Mutations in a nanobody designed against dihydroneopterin aldolase

The target is an archaeal dihydroneopterin aldolase: MPGDRETLADSRFRCNDRERACFEAGIKMATIYHQFVGTPFCERNVGDLEKTIAECIKVQPYVRDAEVSIRRGCGDKEDQYSYTSLTGDMIDATVVVELGGASVKAVMRYDAELGYPLMYIEDIQ

The starting nanobody, numbered sequentially rather than by an antibody scheme, is: QVQLQESGGGLVQPGGSLRLSCAASGFTVSEAIMYWVRQAPEKGLEWVSTIFPDDGNTYYKDSVKGRFTVSRDNAKNTLYLQMNSLKPEDAAQYYCAAIVWGDYGVHSYRGQGTQVTVSS

The two are predicted to dock like this:
């Protein structure tokens, strides 16, 4: 049944492998942002969170590799309790999607000139 | 279908104990990030404790460390929060939360909560 469902799902796409790989990479970037932003973490467990997000994304369809780094902002103080919530400007992420003959590298990175975390396609092969 | 159902809240005296349970269905608790948050009437959501998948490393907000213990029972697919030496400041609605993933996505869930009241 899972193989049949994958075949049926694939039949819905009206695009080539390169176009779909870009779409899938975009979904993975959005997943990191929308499902993990707001997650509470502390300095002691940030490494566990980085690793867990990366492993979580690596098991998603078509993902060859994922790397996540969380940057603590300079605005966090000890008097703001012992934890903070993940925000988009703290995340540096890279996801590589391979689908058919296409390979796509997408990134999420805070861009200081734009003033927000930009998600974009960095490379298409 | 993912569901989280908290239970075990109630009224206790200062210094008392309660054990909260969060029964999970639709995913395996040991493969998810599981955490507790709480909300007092005049405050936003406050993190209490997290247990990570696999190795099961646990972490606590400083004010509850040594008094609260988060754990899971894989056979019952249930997350627990053992709360000892309860203080009036611990009174809140307690929520079980999960970040769950599999072959087809990543999703965040939070239960309906269970009320903890501490009064003399």
């Amino acid at each position: 049944m899972p193989g049949d469902r994958e075949t049926l799902a694939d039949s819905r796409f009206r695009c080539n492998d390169r176009e779909r790989a870009c779409f899938e990479a975009g979904i993975k970037m959005a997943t990191i942002y929308h499902q993990f932003v707001g997650t509470p973490f502390c300095e002691r467990n940030v490494g566990d969170l980085e690793k867990t997000i990366a492993e979580c994304i690596k098991v998603q369809p078509y993902v060859r590799d994922a790397e996540v780094s969380i940057r603590r902002g300079c605005g966090d103080k000890e008097d703001q309790y012992s934890y903070t919530s993940l925000t988009g400007d703290m995340i540096d992420a890279t996801v590589v999607v391979e689908l058919g003959g296409a390979s796509v590298k997408a990134v999420m990175r805070y861009d200081a000139e734009l003033g927000y975390p930009l998600m974009y396609i960095e490379d298409i092969q | 279908q993912v569901q989280l159902q908290e239970s075990g809240g109630g009224l206790v005296q200062p210094g008392g104990s309660l054990r909260l349970s969060c029964a999970a269905s639709g995913f395996t608790v040991s493969e998810a990030i599981m955490y507790w948050v709480r909300q007092a009437p005049e405050k936003g959501l406050e993190w209490v404790s997290t247990i990570f998948p696999d190795d099961g490393n646990t972490y606590y907000k400083d004010s509850v460390k040594g008094r609260f213990t988060v754990s899971r029972d894989n056979a019952k697919n249930t997350l627990y929060l053992q709360m000892n030496s309860l203080k009036p400041e611990d009174a809140a609605q307690y929520y079980c939360a999960a970040i769950v993933w599999g072959d087809y996505g990543v999703h965040s869930y939070r239960g309906q909560g269970t009320q903890v009241t501490v009064s003399s």

Every structure and every effect on binding described here is computed, not measured.

The first mutant carries Tyr104Leu in the binder's CDR3 loop, where the tyrosine grazes the target's Glu6 and Gln60. No real change in binding is expected, so the starting design remains the incumbent, the best so far and the basis for the next mutant. The leucine brushes target Arg5 and Gln60, and binder Asp62 gains a contact with target Tyr81. Neither side chain at 104 seems engaged enough to matter.

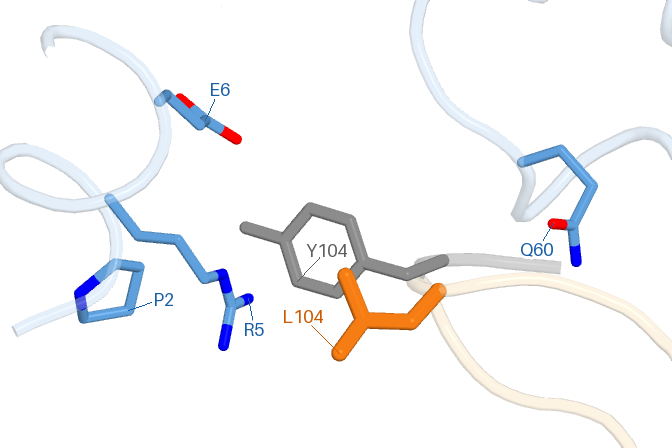
Tyr104Leu, with the old side chain in gray, the new one in orange, and target Pro2, Arg5, Glu6 and Gln60 in blue. Here and below, any dashes link polar atoms that lie close in one sampled model; the description keeps to bonds found in a majority of the models.

Gly102Ser alters a CDR3 glycine that makes a backbone hydrogen bond to target Gln60. The mutation is expected to help, and this mutant becomes the incumbent. Serine makes the same bond, so the contacts do not explain the gain. Being less flexible than glycine, it may steady the loop.

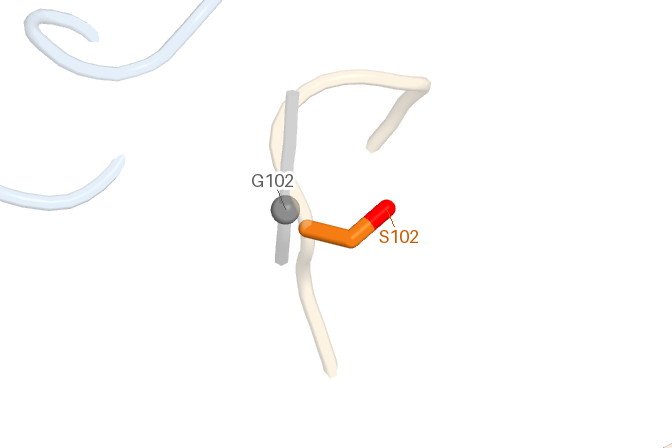
Gly102Ser, with no target residue near enough to be drawn.

Trp101Phe shrinks a CDR3 ring that rests on Thr52 and Cys56 in a target helix. This is expected to hurt badly, and the tryptophan stays. Phenylalanine reaches Cys56 but not Thr52, and the binder's framework residue Trp47 loses its backbone hydrogen bond to target Tyr83. The larger indole is probably needed to span this stretch of helix.

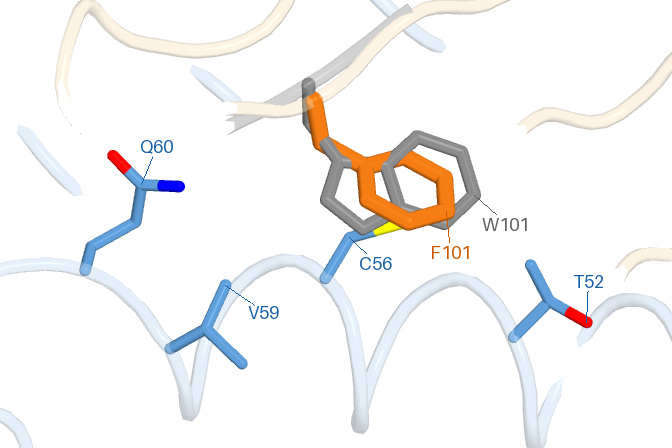
Trp101Phe beside target Thr52, Cys56, Val59 and Gln60.

In CDR2, Asp55Gly removes a side chain in glancing contact with target Lys51. It is expected neither to help nor to hurt, and is not kept. Glycine has no lasting contact with the target, which suggests that the loose pairing of opposite charges contributes little.

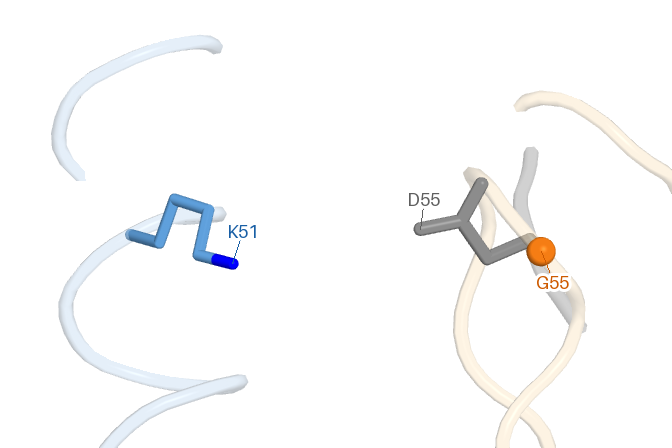
Asp55Gly near target Lys51.

Ile99Gln puts a polar amide in place of a CDR3 side chain that lies against target Phe36 and Thr39. The change is expected to hurt severely, and the incumbent stands. The mutant cannot be placed reliably on the target, so its contacts are unknown. A plausible cause is the loss of a compact, nonpolar fit against the phenylalanine ring.

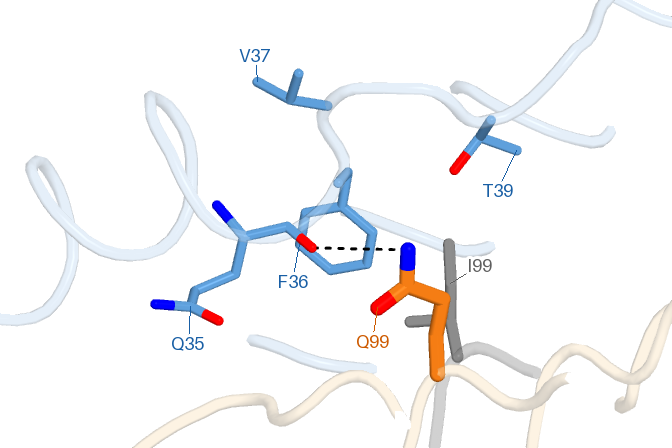
Ile99Gln with target Gln35, Phe36, Val37 and Thr39.

His107Thr changes a CDR3 residue that only skims target Gln35. It is expected to hurt a great deal, so histidine is retained. No dependable model of the complex emerges, and the faint original contact does not account for such a loss. The histidine may instead support the shape of the loop.

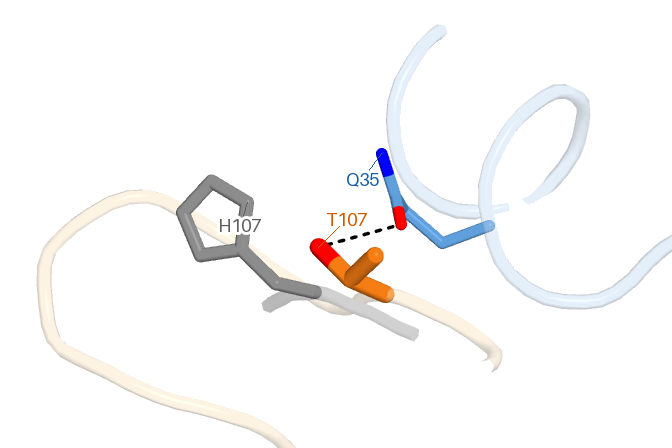
His107Thr next to target Gln35.

The next mutant combines Asp103Lys and Gly105Leu in CDR3. The aspartate lightly touches target Val59, Gln60 and Pro61, while the glycine makes a backbone hydrogen bond to Gln60. Together the mutations are expected to help, and both enter the incumbent. Lys103 forms a salt bridge with target Glu6 and leans on Pro61, and the binder's Tyr104 now hydrogen-bonds to Glu6 and also meets Pro61. Leu105 gives up the glycine's bond and merely brushes Gln60. Closer engagement around Glu6 and Pro61 may outweigh that loss, but neither mutation can be credited alone.

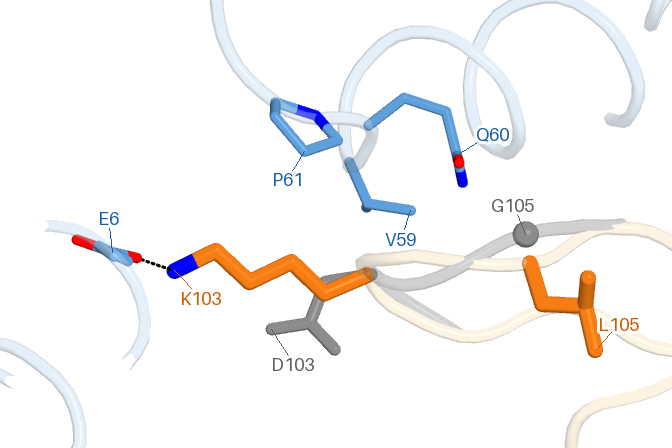
Asp103Lys and Gly105Leu with target Glu6, Val59, Gln60 and Pro61.

Tyr59Gln in CDR2 is paired with Ser102Gln in CDR3. The tyrosine lies against target Arg44, Asn45 and Asp48 and hydrogen-bonds to Asp48, and the serine has its backbone bond to target Gln60. This pair is expected to hurt greatly and is dropped. Gln102 preserves the backbone bond, while Gln59 contacts target Cys42, Arg44 and Asn45 and hydrogen-bonds to Arg44 instead of Asp48. Losing the ring and its hold on Asp48 is a possible cause, although a cost at 102 cannot be excluded.

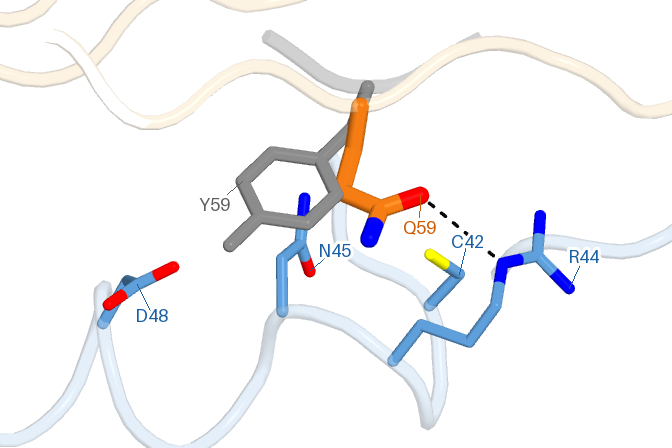
Tyr59Gln among target Cys42, Arg44, Asn45 and Asp48.

Lys103Tyr replaces the CDR3 lysine that pairs with target Glu6 and rests on Pro61. Predicted binding is about the same, and the incumbent keeps its lysine. Tyrosine holds the Pro61 contact without the salt bridge, while binder Lys61 gains a hydrogen bond to the backbone of target Gln80. The salt bridge thus appears dispensable, unless the new bond compensates for it.

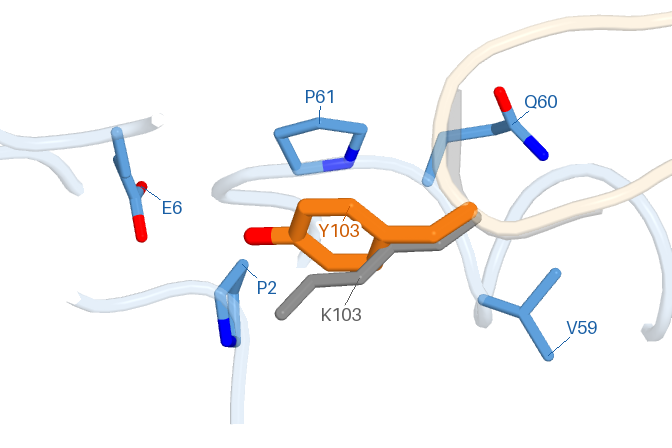
Lys103Tyr with target Pro2, Glu6, Val59, Gln60 and Pro61.

Tyr35His in CDR1 and Phe52Val in CDR2 come together. The tyrosine sits on target Pro40, and the phenylalanine covers Asn45, Asp48, Leu49 and Thr52 of the target. The combination is expected to hurt heavily, and neither mutation is kept. The prediction finds no convincing arrangement of the complex. Both replacements offer less nonpolar surface, which probably weakens packing, but their separate effects are unknown.

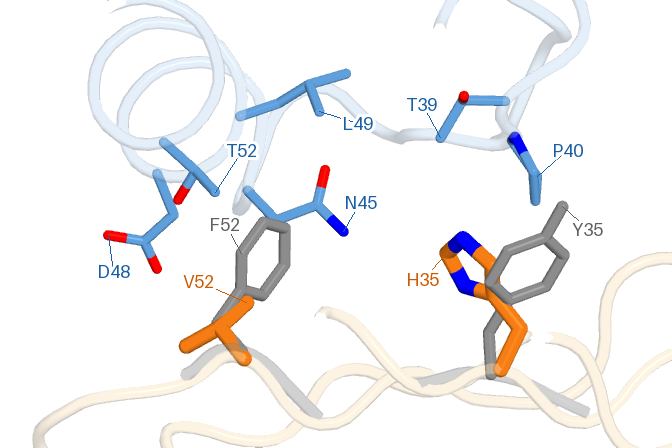
Phe52Val and Tyr35His, laid onto the earlier design's pose, with target Thr39, Pro40, Asn45, Asp48, Leu49 and Thr52.

Ile99Tyr returns to the CDR3 isoleucine that contacts target Phe36 and Thr39. It is expected to hurt sharply, leaving the incumbent in place. Yet tyrosine keeps those contacts, adds target Gln35, and hydrogen-bonds to both Thr39 and the Gln35 backbone. Elsewhere, binder Asp62 meets target Tyr81, and binder Phe52 loses target Thr52. Taken with the glutamine mutant, this suggests that the site prefers a compact hydrophobic residue, and that added hydrogen bonds cannot make up for a poorer fit.

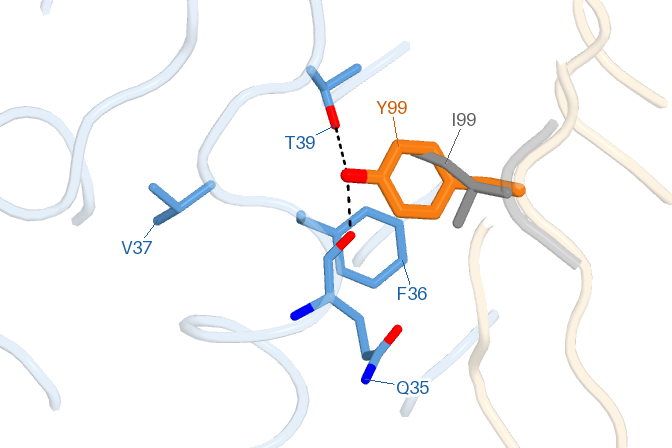
Ile99Tyr with target Gln35, Phe36, Val37 and Thr39.

Ser108Ala removes the hydroxyl from a CDR3 residue with a backbone hydrogen bond to target Gln35. The expected effect is negligible, and serine stays. Alanine makes the same bond, presumably because it does not depend on the hydroxyl.

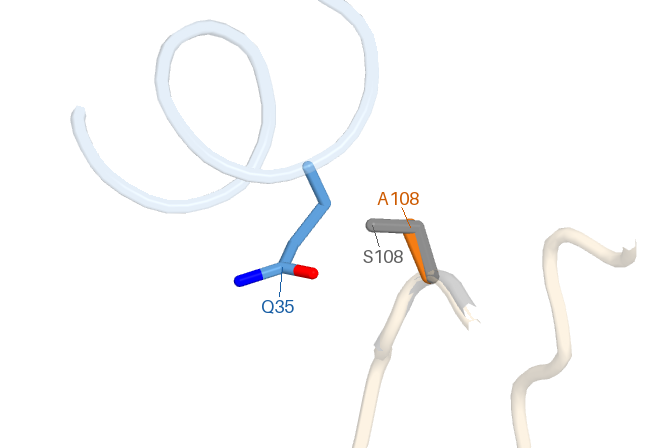
Ser108Ala beside target Gln35.

Tyr59Asn changes only the CDR2 tyrosine that lies along target Arg44, Asn45 and Asp48 and bonds to the last. The mutation is expected to hurt and is set aside. Asparagine touches target Cys42 and Asn45 but loses Arg44 and Asp48. Both amides tried here give up Asp48, which supports a role for the tyrosine's long ring and hydroxyl.

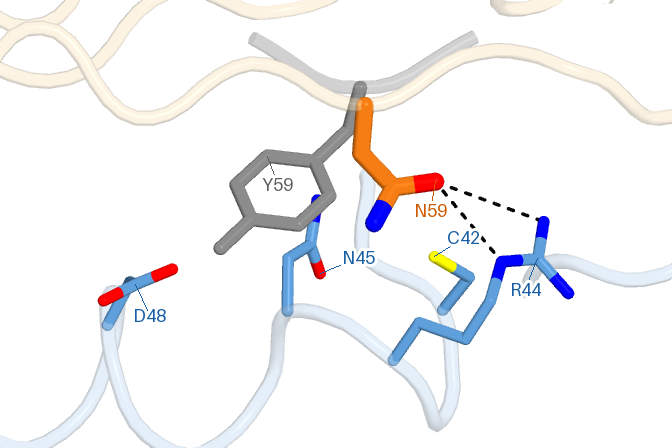
Tyr59Asn among target Cys42, Arg44, Asn45 and Asp48.

Asp54Glu lengthens a CDR2 side chain that has no persistent contact with the target. Binding is expected to be much as before, so the incumbent is unchanged. Glutamate also finds no steady partner, and the same charge on a longer arm probably alters little.

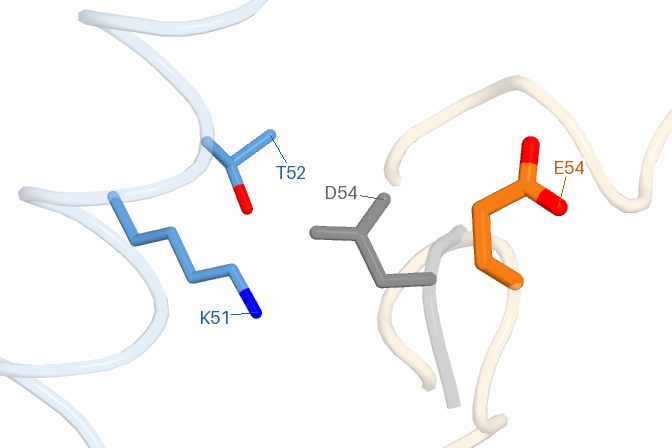
Asp54Glu with target Lys51 and Thr52.

Leu105Asn puts a polar residue where the CDR3 leucine grazes target Gln60. It is expected to make little difference, and leucine is retained. Asparagine touches Gln60 just as lightly, implying that the earlier gain from the double mutant does not rely on leucine's hydrophobic side chain.

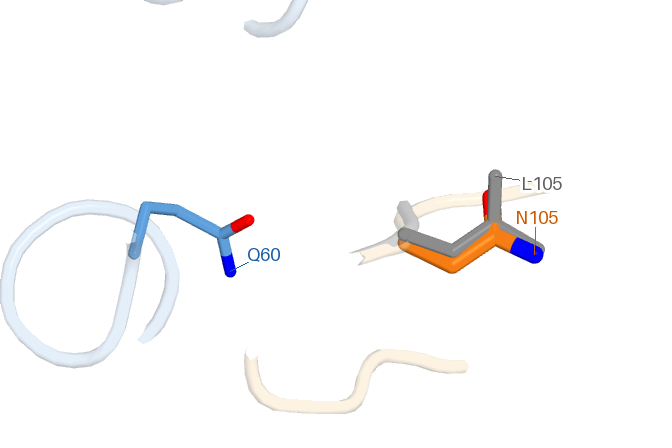
Leu105Asn near target Gln60.

Ile33Leu moves the branch point of a CDR1 side chain that sits against target Thr52. This is expected to help, and the mutant becomes the incumbent. Leucine still contacts Thr52, while binder Val106 loses its contact with target Phe36. The contacts offer no clear explanation, though leucine's shape may fit more comfortably against the helix.

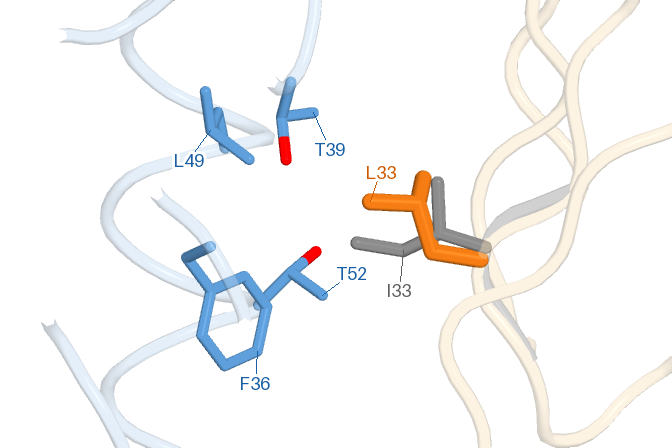
Ile33Leu with target Phe36, Thr39, Leu49 and Thr52.

The best design overall carries Ile33Leu, Gly102Ser, Asp103Lys and Gly105Leu. Its interface is modelled with confidence, and it is predicted to bind far better than the starting nanobody.

Its sequence is: QVQLQESGGGLVQPGGSLRLSCAASGFTVSEALMYWVRQAPEKGLEWVSTIFPDDGNTYYKDSVKGRFTVSRDNAKNTLYLQMNSLKPEDAAQYYCAAIVWSKYLVHSYRGQGTQVTVSS

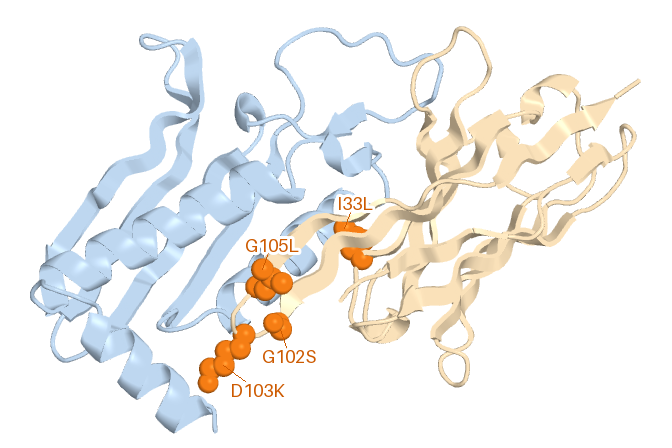
The whole final complex, with the target in pale blue, the binder in pale orange and the side chains that differ from the start as orange spheres.

Against this target, the predictions favor well-fitted hydrophobic and aromatic side chains on the helices. These are a compact isoleucine at binder position 99 against target Phe36, a tryptophan at 101 across target Thr52 and Cys56, and leucine rather than isoleucine at 33. They also favor a tyrosine at 59 that reaches target Asp48, and keeping the binder's aromatic Tyr35 and Phe52, which are tested only as a pair. Binder Trp47, Pro53, Asn57 and Val106 contribute further contacts, but their preferences are untested.

In CDR3, the predictions favor serine over glycine at 102, and either lysine or tyrosine at 103 against target Pro61. Binder positions 54, 55, 105 and 108 tolerate the replacements tried, as does 104 before it engages target Glu6 and Pro61. The changes to avoid are shrinking the aromatic residues on the helices, placing a polar or bulky residue at 99, and assuming that a residue such as the binder's His107 is free to vary because it has so little contact with the target.